The target is a lipocalin-like domain-containing protein from Pedobacter.

Target sequence: MILFTVCALLSCKKKNNDITKETLSGKWSTAGYTITLYNSSNVVVSQIVADAIKTYWTFDDTKVTLTTDNYIAARSAEYTVTKAQNTRFLHISSSEIAMYSDWEIVEQTDNILVLSADVTDRSALNYGNGQVAARGKITIRLNRVG

Starting minibinder sequence: SNFTPEEERIIRDEVAMILLINLQPIAHMAGVDEEELERFVDEGIDKVFEEGADGLTFSEIVDRVREYVLAKLAEAAQ

However believable they seem, the structures and binding effects described here are computed, not measured.

## Mutant 1

Binder D63 has no steady partner on the target, while L70 rests against target D121. Does combining D63S with L70F favour binding or disfavour it?

Result: Neither, the prediction suggests, so the starting design remains the running best. S63 stays out of contact, F70 reaches target M99 as well as D121, and binder N22 meets target A98. The added packing brings no evident benefit.

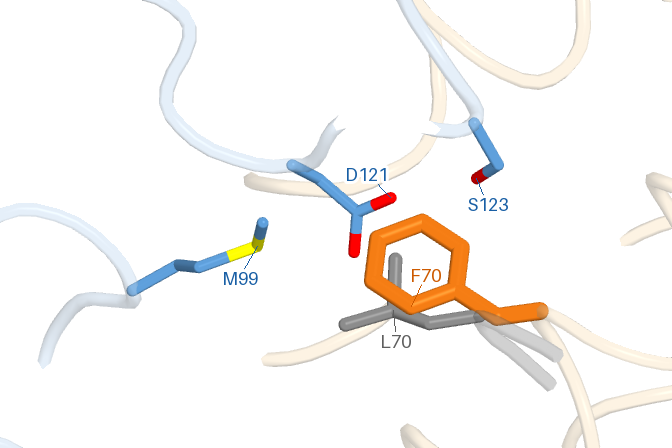
L70F beside target M99, D121 and S123, with the old side chain in gray, the new one in orange and target residues in blue. The close-ups each come from a single predicted structure, whose polar contacts are dashed; a bond that most other predictions lack is treated as absent in the text.

## Mutant 2

In the binder's first helix, I21 touches target T55 and T68, and M29 lies against target I35, L37 and I48. Does the I21T/M29W mutant outperform the running best at binding?

Result: No, it is predicted to underperform badly, and no reliable bound arrangement emerges. Threonine may offer too little nonpolar surface, or tryptophan may be too bulky, but their effects cannot be separated.

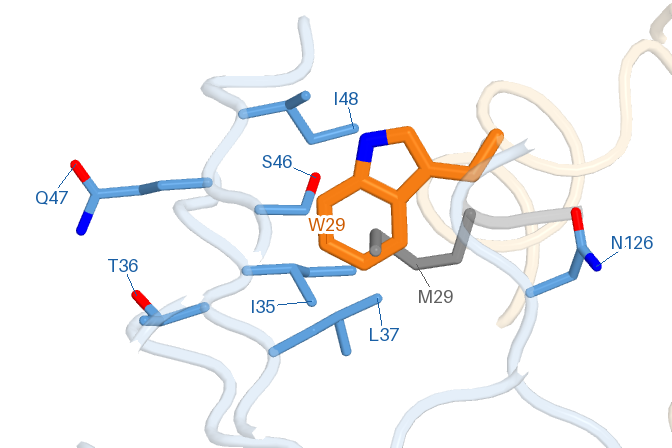
M29W among target I35, L37, S46 and I48.

## Mutant 3

Binder E14, in the first helix, forms a salt bridge with target R75. Which better describes E14D: a stronger binder than the running best, or a weaker one?

Result: A much stronger binder in the prediction, and the new running best. D14 keeps the salt bridge, while binder I18 gains contact with target E96 and binder N22 with target A98. The shorter acid may let the helix settle closer.

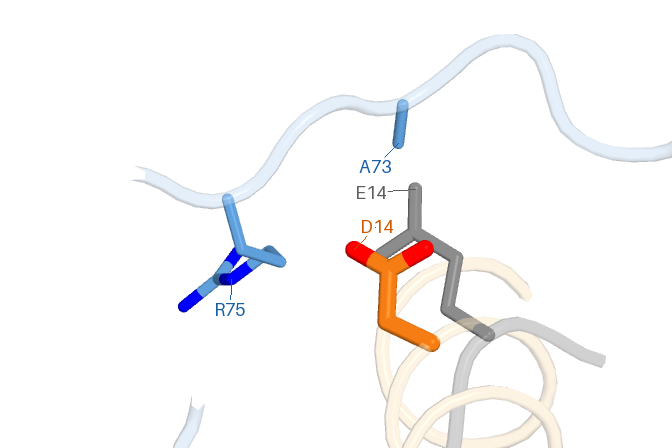
E14D next to target A73 and R75.

## Mutant 4

Binder N22 hydrogen-bonds to the backbone of target S95 and touches target loop residues A98 and M99. Does N22L favour binding or disfavour it?

Result: It strongly disfavours predicted binding. Leucine still touches the loop but cannot form the hydrogen bond, and binder I18 and F58 lose target E96. A polar link to the backbone probably helps position this stretch.

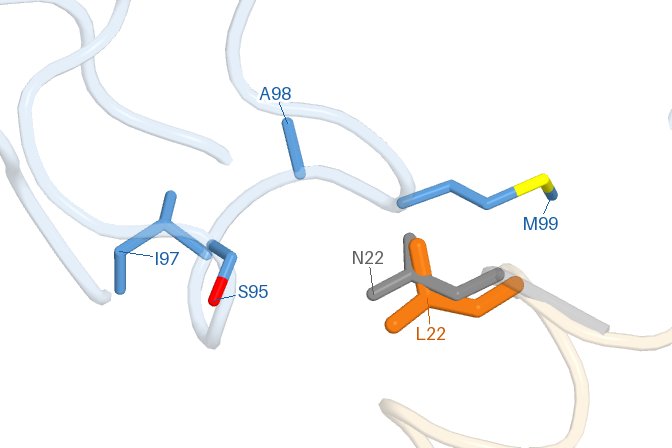
N22L with target S95, A98 and M99.

## Mutant 5

Binder I21 sits against T55 on a target strand. Does I21E outperform the running best at binding?

Result: No, its computed binding falls far short. E21 keeps the contact with T55 and even hydrogen-bonds to it. That bond probably cannot repay the cost of stripping water from a charged group.

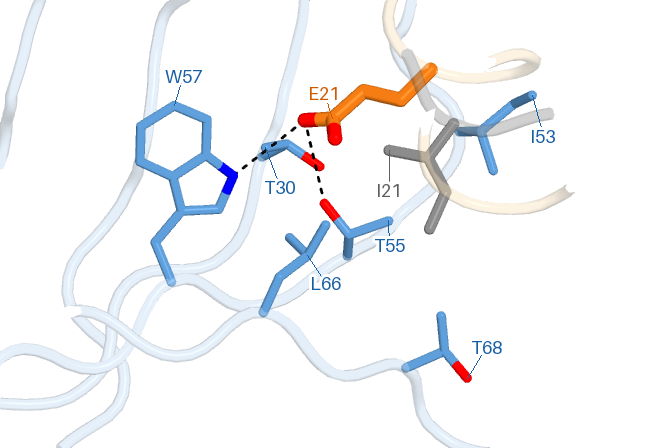
I21E near target I53, T55, L66 and T68.

## Mutant 6

Binder Q24 touches target Y33 and I53 and hydrogen-bonds to the I53 backbone. Is Q24V a stronger binder than the running best, or a weaker one?

Result: A far weaker one, as modelled. Valine keeps both neighbours but loses the hydrogen bond, and binder H28 parts from target I48. New packing elsewhere, on target I53, Y71 and A73, does not compensate, suggesting that the amide is an anchor.

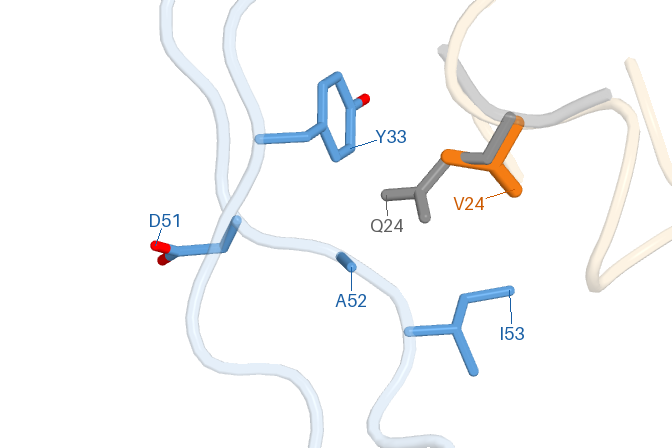
Q24V beside target Y33, A52 and I53.

## Mutant 7

Binder P25 nestles among target Y33, I35, M99 and I138. Does P25W favour binding or disfavour it?

Result: The prediction is that it disfavours binding. W25 adds target Y100, V119 and A124 but gives up Y33. Binder H28 loses its hydrogen bond to Y33, and binder M29 loses target I35 and L37. The large ring seems to gain its contacts at its neighbours' expense.

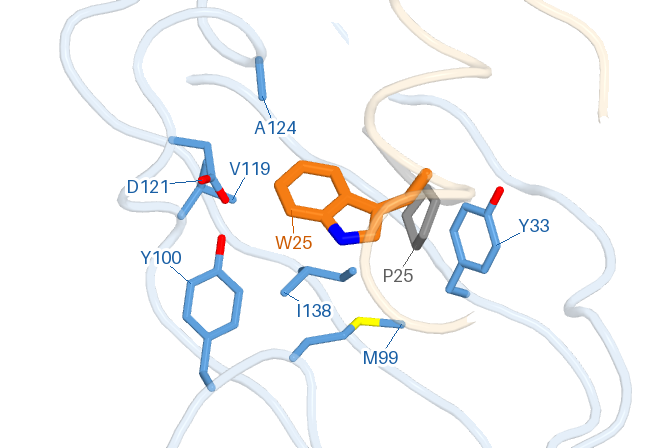
P25W amid target Y33, M99, Y100, V119, A124 and I138.

## Mutant 8

Binder L20 only grazes target I53, while L70, in the binder's third helix, meets target D121. Does L20V/L70Y outperform the running best at binding?

Result: No, it is expected to underperform. V20 remains marginal and Y70 adds a hydrogen bond to D121, so the contacts do not explain the decline. Valine's lower preference for helices is one possibility.

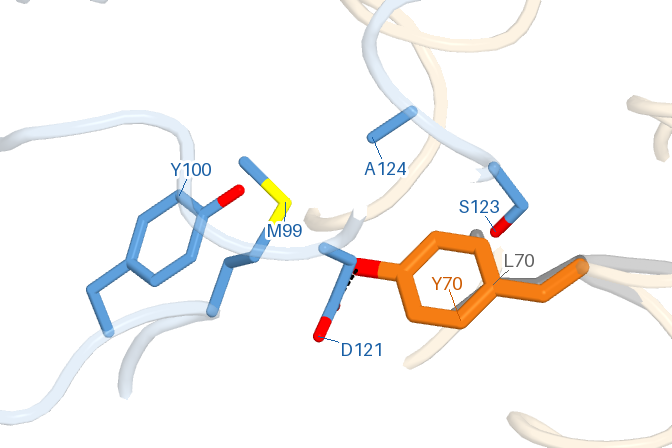
L70Y near target M99, Y100 and D121.

## Mutant 9

Binder I18 leans on target R75 and E96, and binder N22 bonds to the target's S95 backbone while touching A98 and M99. Which better describes I18K/N22R: a stronger binder than the running best, or a weaker one?

Result: A weaker one, by prediction. Both new residues form salt bridges with E96, but K18 lies near the positive R75, and R22 loses the asparagine's contacts. The binder shifts, its D13 gaining target Y71 and I72 while its P25 and H28 lose packing. Repulsion and the lost backbone bond may outweigh the new charge pairs.

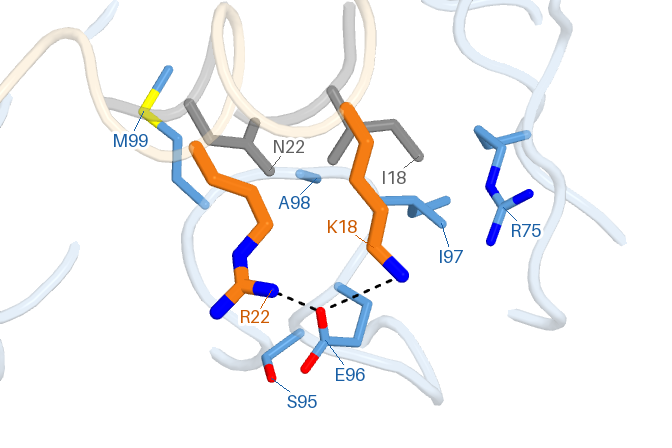
N22R and I18K with target R75, S95, E96 and M99.

## Mutant 10

Binder M29 covers I35, L37 and I48 on the target's strands. Does M29E favour binding or disfavour it?

Result: It heavily disfavours modelled binding, and the binder cannot be placed with confidence. A charge is probably ill suited to this greasy patch, which flexible, nonpolar methionine can mould itself against.

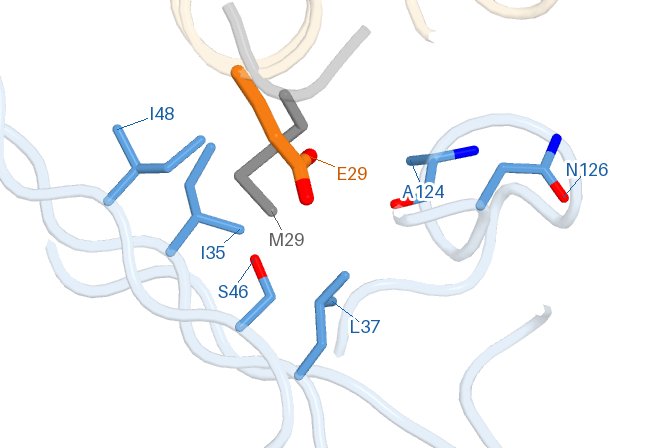
M29E facing target I35, L37 and I48.

## Mutant 11

Binder I18 contacts target R75 and E96, and binder I21 contacts target T55. Does I18F/I21E outperform the running best at binding?

Result: No, it underperforms by a wide predicted margin, and its position on the target is uncertain. I21E is very harmful alone and could account for this, leaving the effect of phenylalanine unknown.

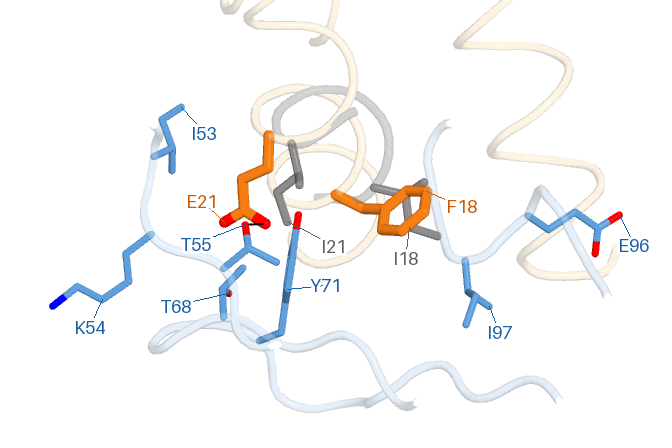
I18F and I21E near target T55, T68 and E96.

## Mutant 12

Binder M17, in the first helix, touches target T68, and binder A74, in the third, touches target S123. Is M17I/A74G a stronger binder than the running best, or a weaker one?

Result: A weaker one in the calculation. I17 meets target Y71 instead and G74 has no lasting contact, although binder R66 gains a salt bridge with target D121. Altered packing or a helix loosened by glycine could be responsible.

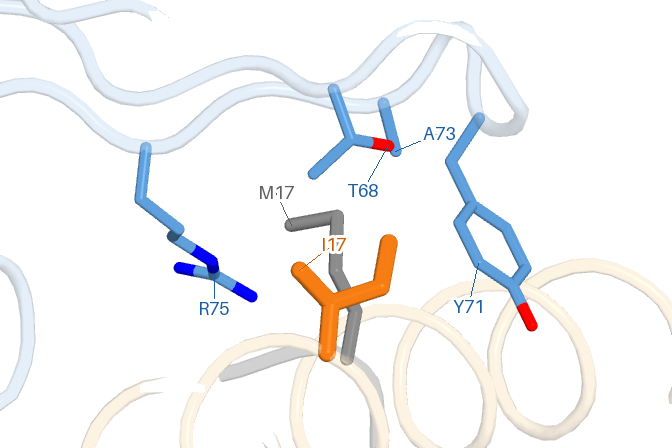
M17I beside target T68, Y71, A73 and R75.

## Mutant 13

Binder P25 sits among target Y33, I35, M99 and I138, whereas binder D33, in a loop, has no steady target partner. Does P25H with D33S favour binding or disfavour it?

Result: It favours predicted binding, and both mutations join E14D in the running best. H25 keeps Y33, M99 and I138 and hydrogen-bonds to target Y100, while S33 stays free. Binder D13 gains target Y71 and I72, though binder N22, I26 and H28 give up some contact. Histidine may supply a polar ring without tryptophan's bulk, but D33S could also contribute.

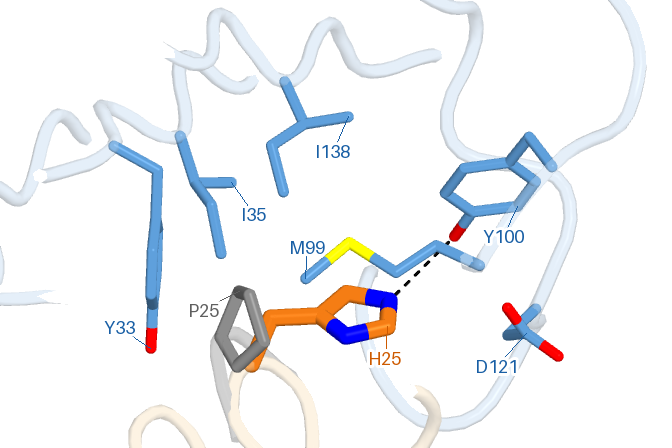
P25H among target Y33, M99, Y100 and I138.

## Mutant 14

Binder A16, in the first helix, lies against target Y71, and binder F58, in the third, just brushes target R75. Does A16T/F58L outperform the running best at binding?

Result: Yes, it is predicted to outperform, and both mutations are kept. T16 and L58 have the same partners as before, and binder N22 regains target M99. The fit may be subtly better, but the contacts do not reveal which mutation helps.

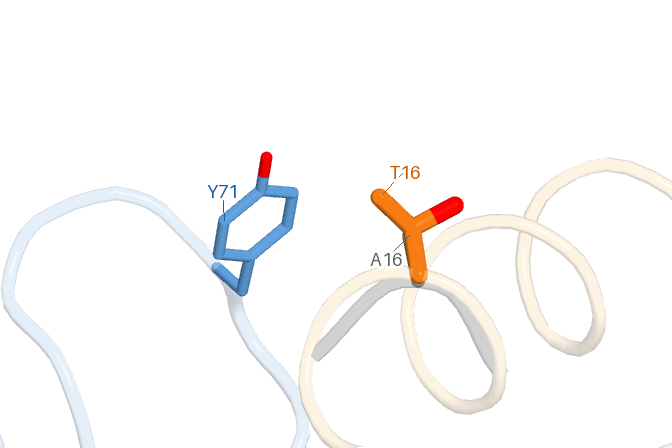
A16T against target Y71.

## Mutant 15

Binder I21 rests on target T55, and E38, in the binder's second helix, hydrogen-bonds to target Y71. Which better describes I21V/E38D: a stronger binder than the running best, or a weaker one?

Result: A much weaker one, as computed. V21 still touches T55, but D38 loses Y71, and binder D13 loses its bonds to the backbone of target I72 and A73. Gains at binder N22 and M29 do not compensate. The shorter acid may release this target loop, and valine may fill its site less well.

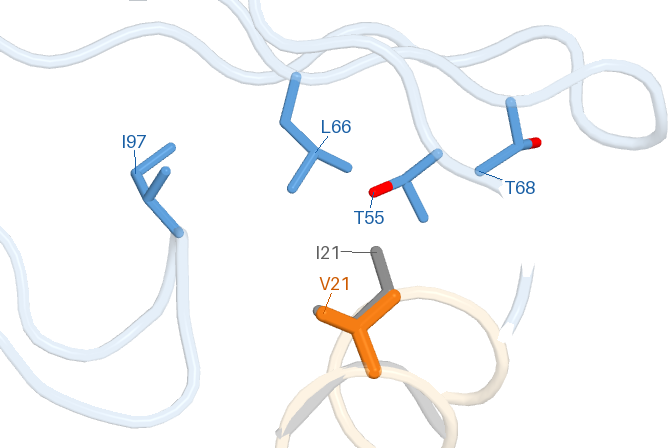
I21V with target T55, L66, T68 and I97.

## Mutant 16

Binder I21 meets target T55, while binder Q24 touches target Y33, I53 and M99, with backbone-mediated hydrogen bonds to Y33 and I53. Does I21K with Q24F favour binding or disfavour it?

Result: It sharply disfavours predicted binding, leaving no trustworthy model of the complex. Lysine brings charge to a packing position and phenylalanine removes the amide, so either could be responsible.

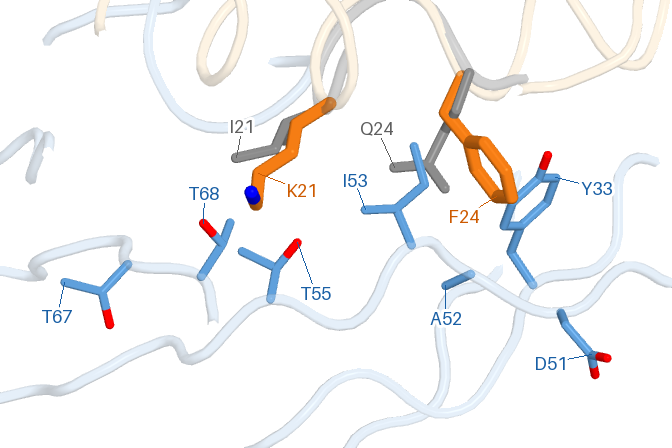
I21K and Q24F, laid onto the earlier design's pose, near target Y33, I53, T55 and T68.

## The overall best

Mutant 14 is the best design, carrying E14D, A16T, P25H, D33S and F58L. It is predicted to bind far better than the starting design, with a confidently modelled interface.

Final sequence: SNFTPEEERIIRDDVTMILLINLQHIAHMAGVSEEELERFVDEGIDKVFEEGADGLTLSEIVDRVREYVLAKLAEAAQ

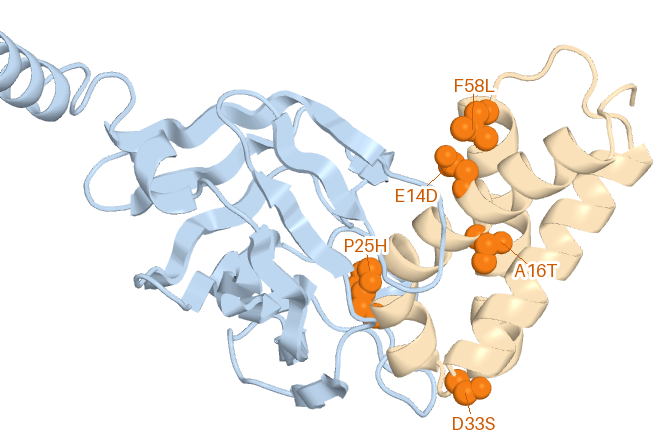
The whole final complex, with the target in pale blue, the binder in pale orange and side chains that differ from the start as orange spheres.

## What does this target want from a binder?

The predictions favour an interface carried by the binder's first helix. A short acid, D14, suits target R75 and gives the only improvement traced to a single mutation. Nonpolar side chains are favoured at binder I21, against target T55, and at binder M29, against target I35 and I48. Binder N22 and Q24 do best as amides able to hydrogen-bond to the target's backbone.

Paired mutations give less direct support for binder H25, bonded to target Y100, for binder M17 and I18, packed near target R75, and for binder T16 and E38 at target Y71. Binder D13 holds the backbone of that same target loop.

The predictions argue against charge at binder positions 21 and 29, hydrophobic replacements at 22 and 24, tryptophan at 25 and, less certainly, smaller side chains at 21. An added hydrogen bond or salt bridge is not enough if it disturbs the packing and backbone bonds already in place.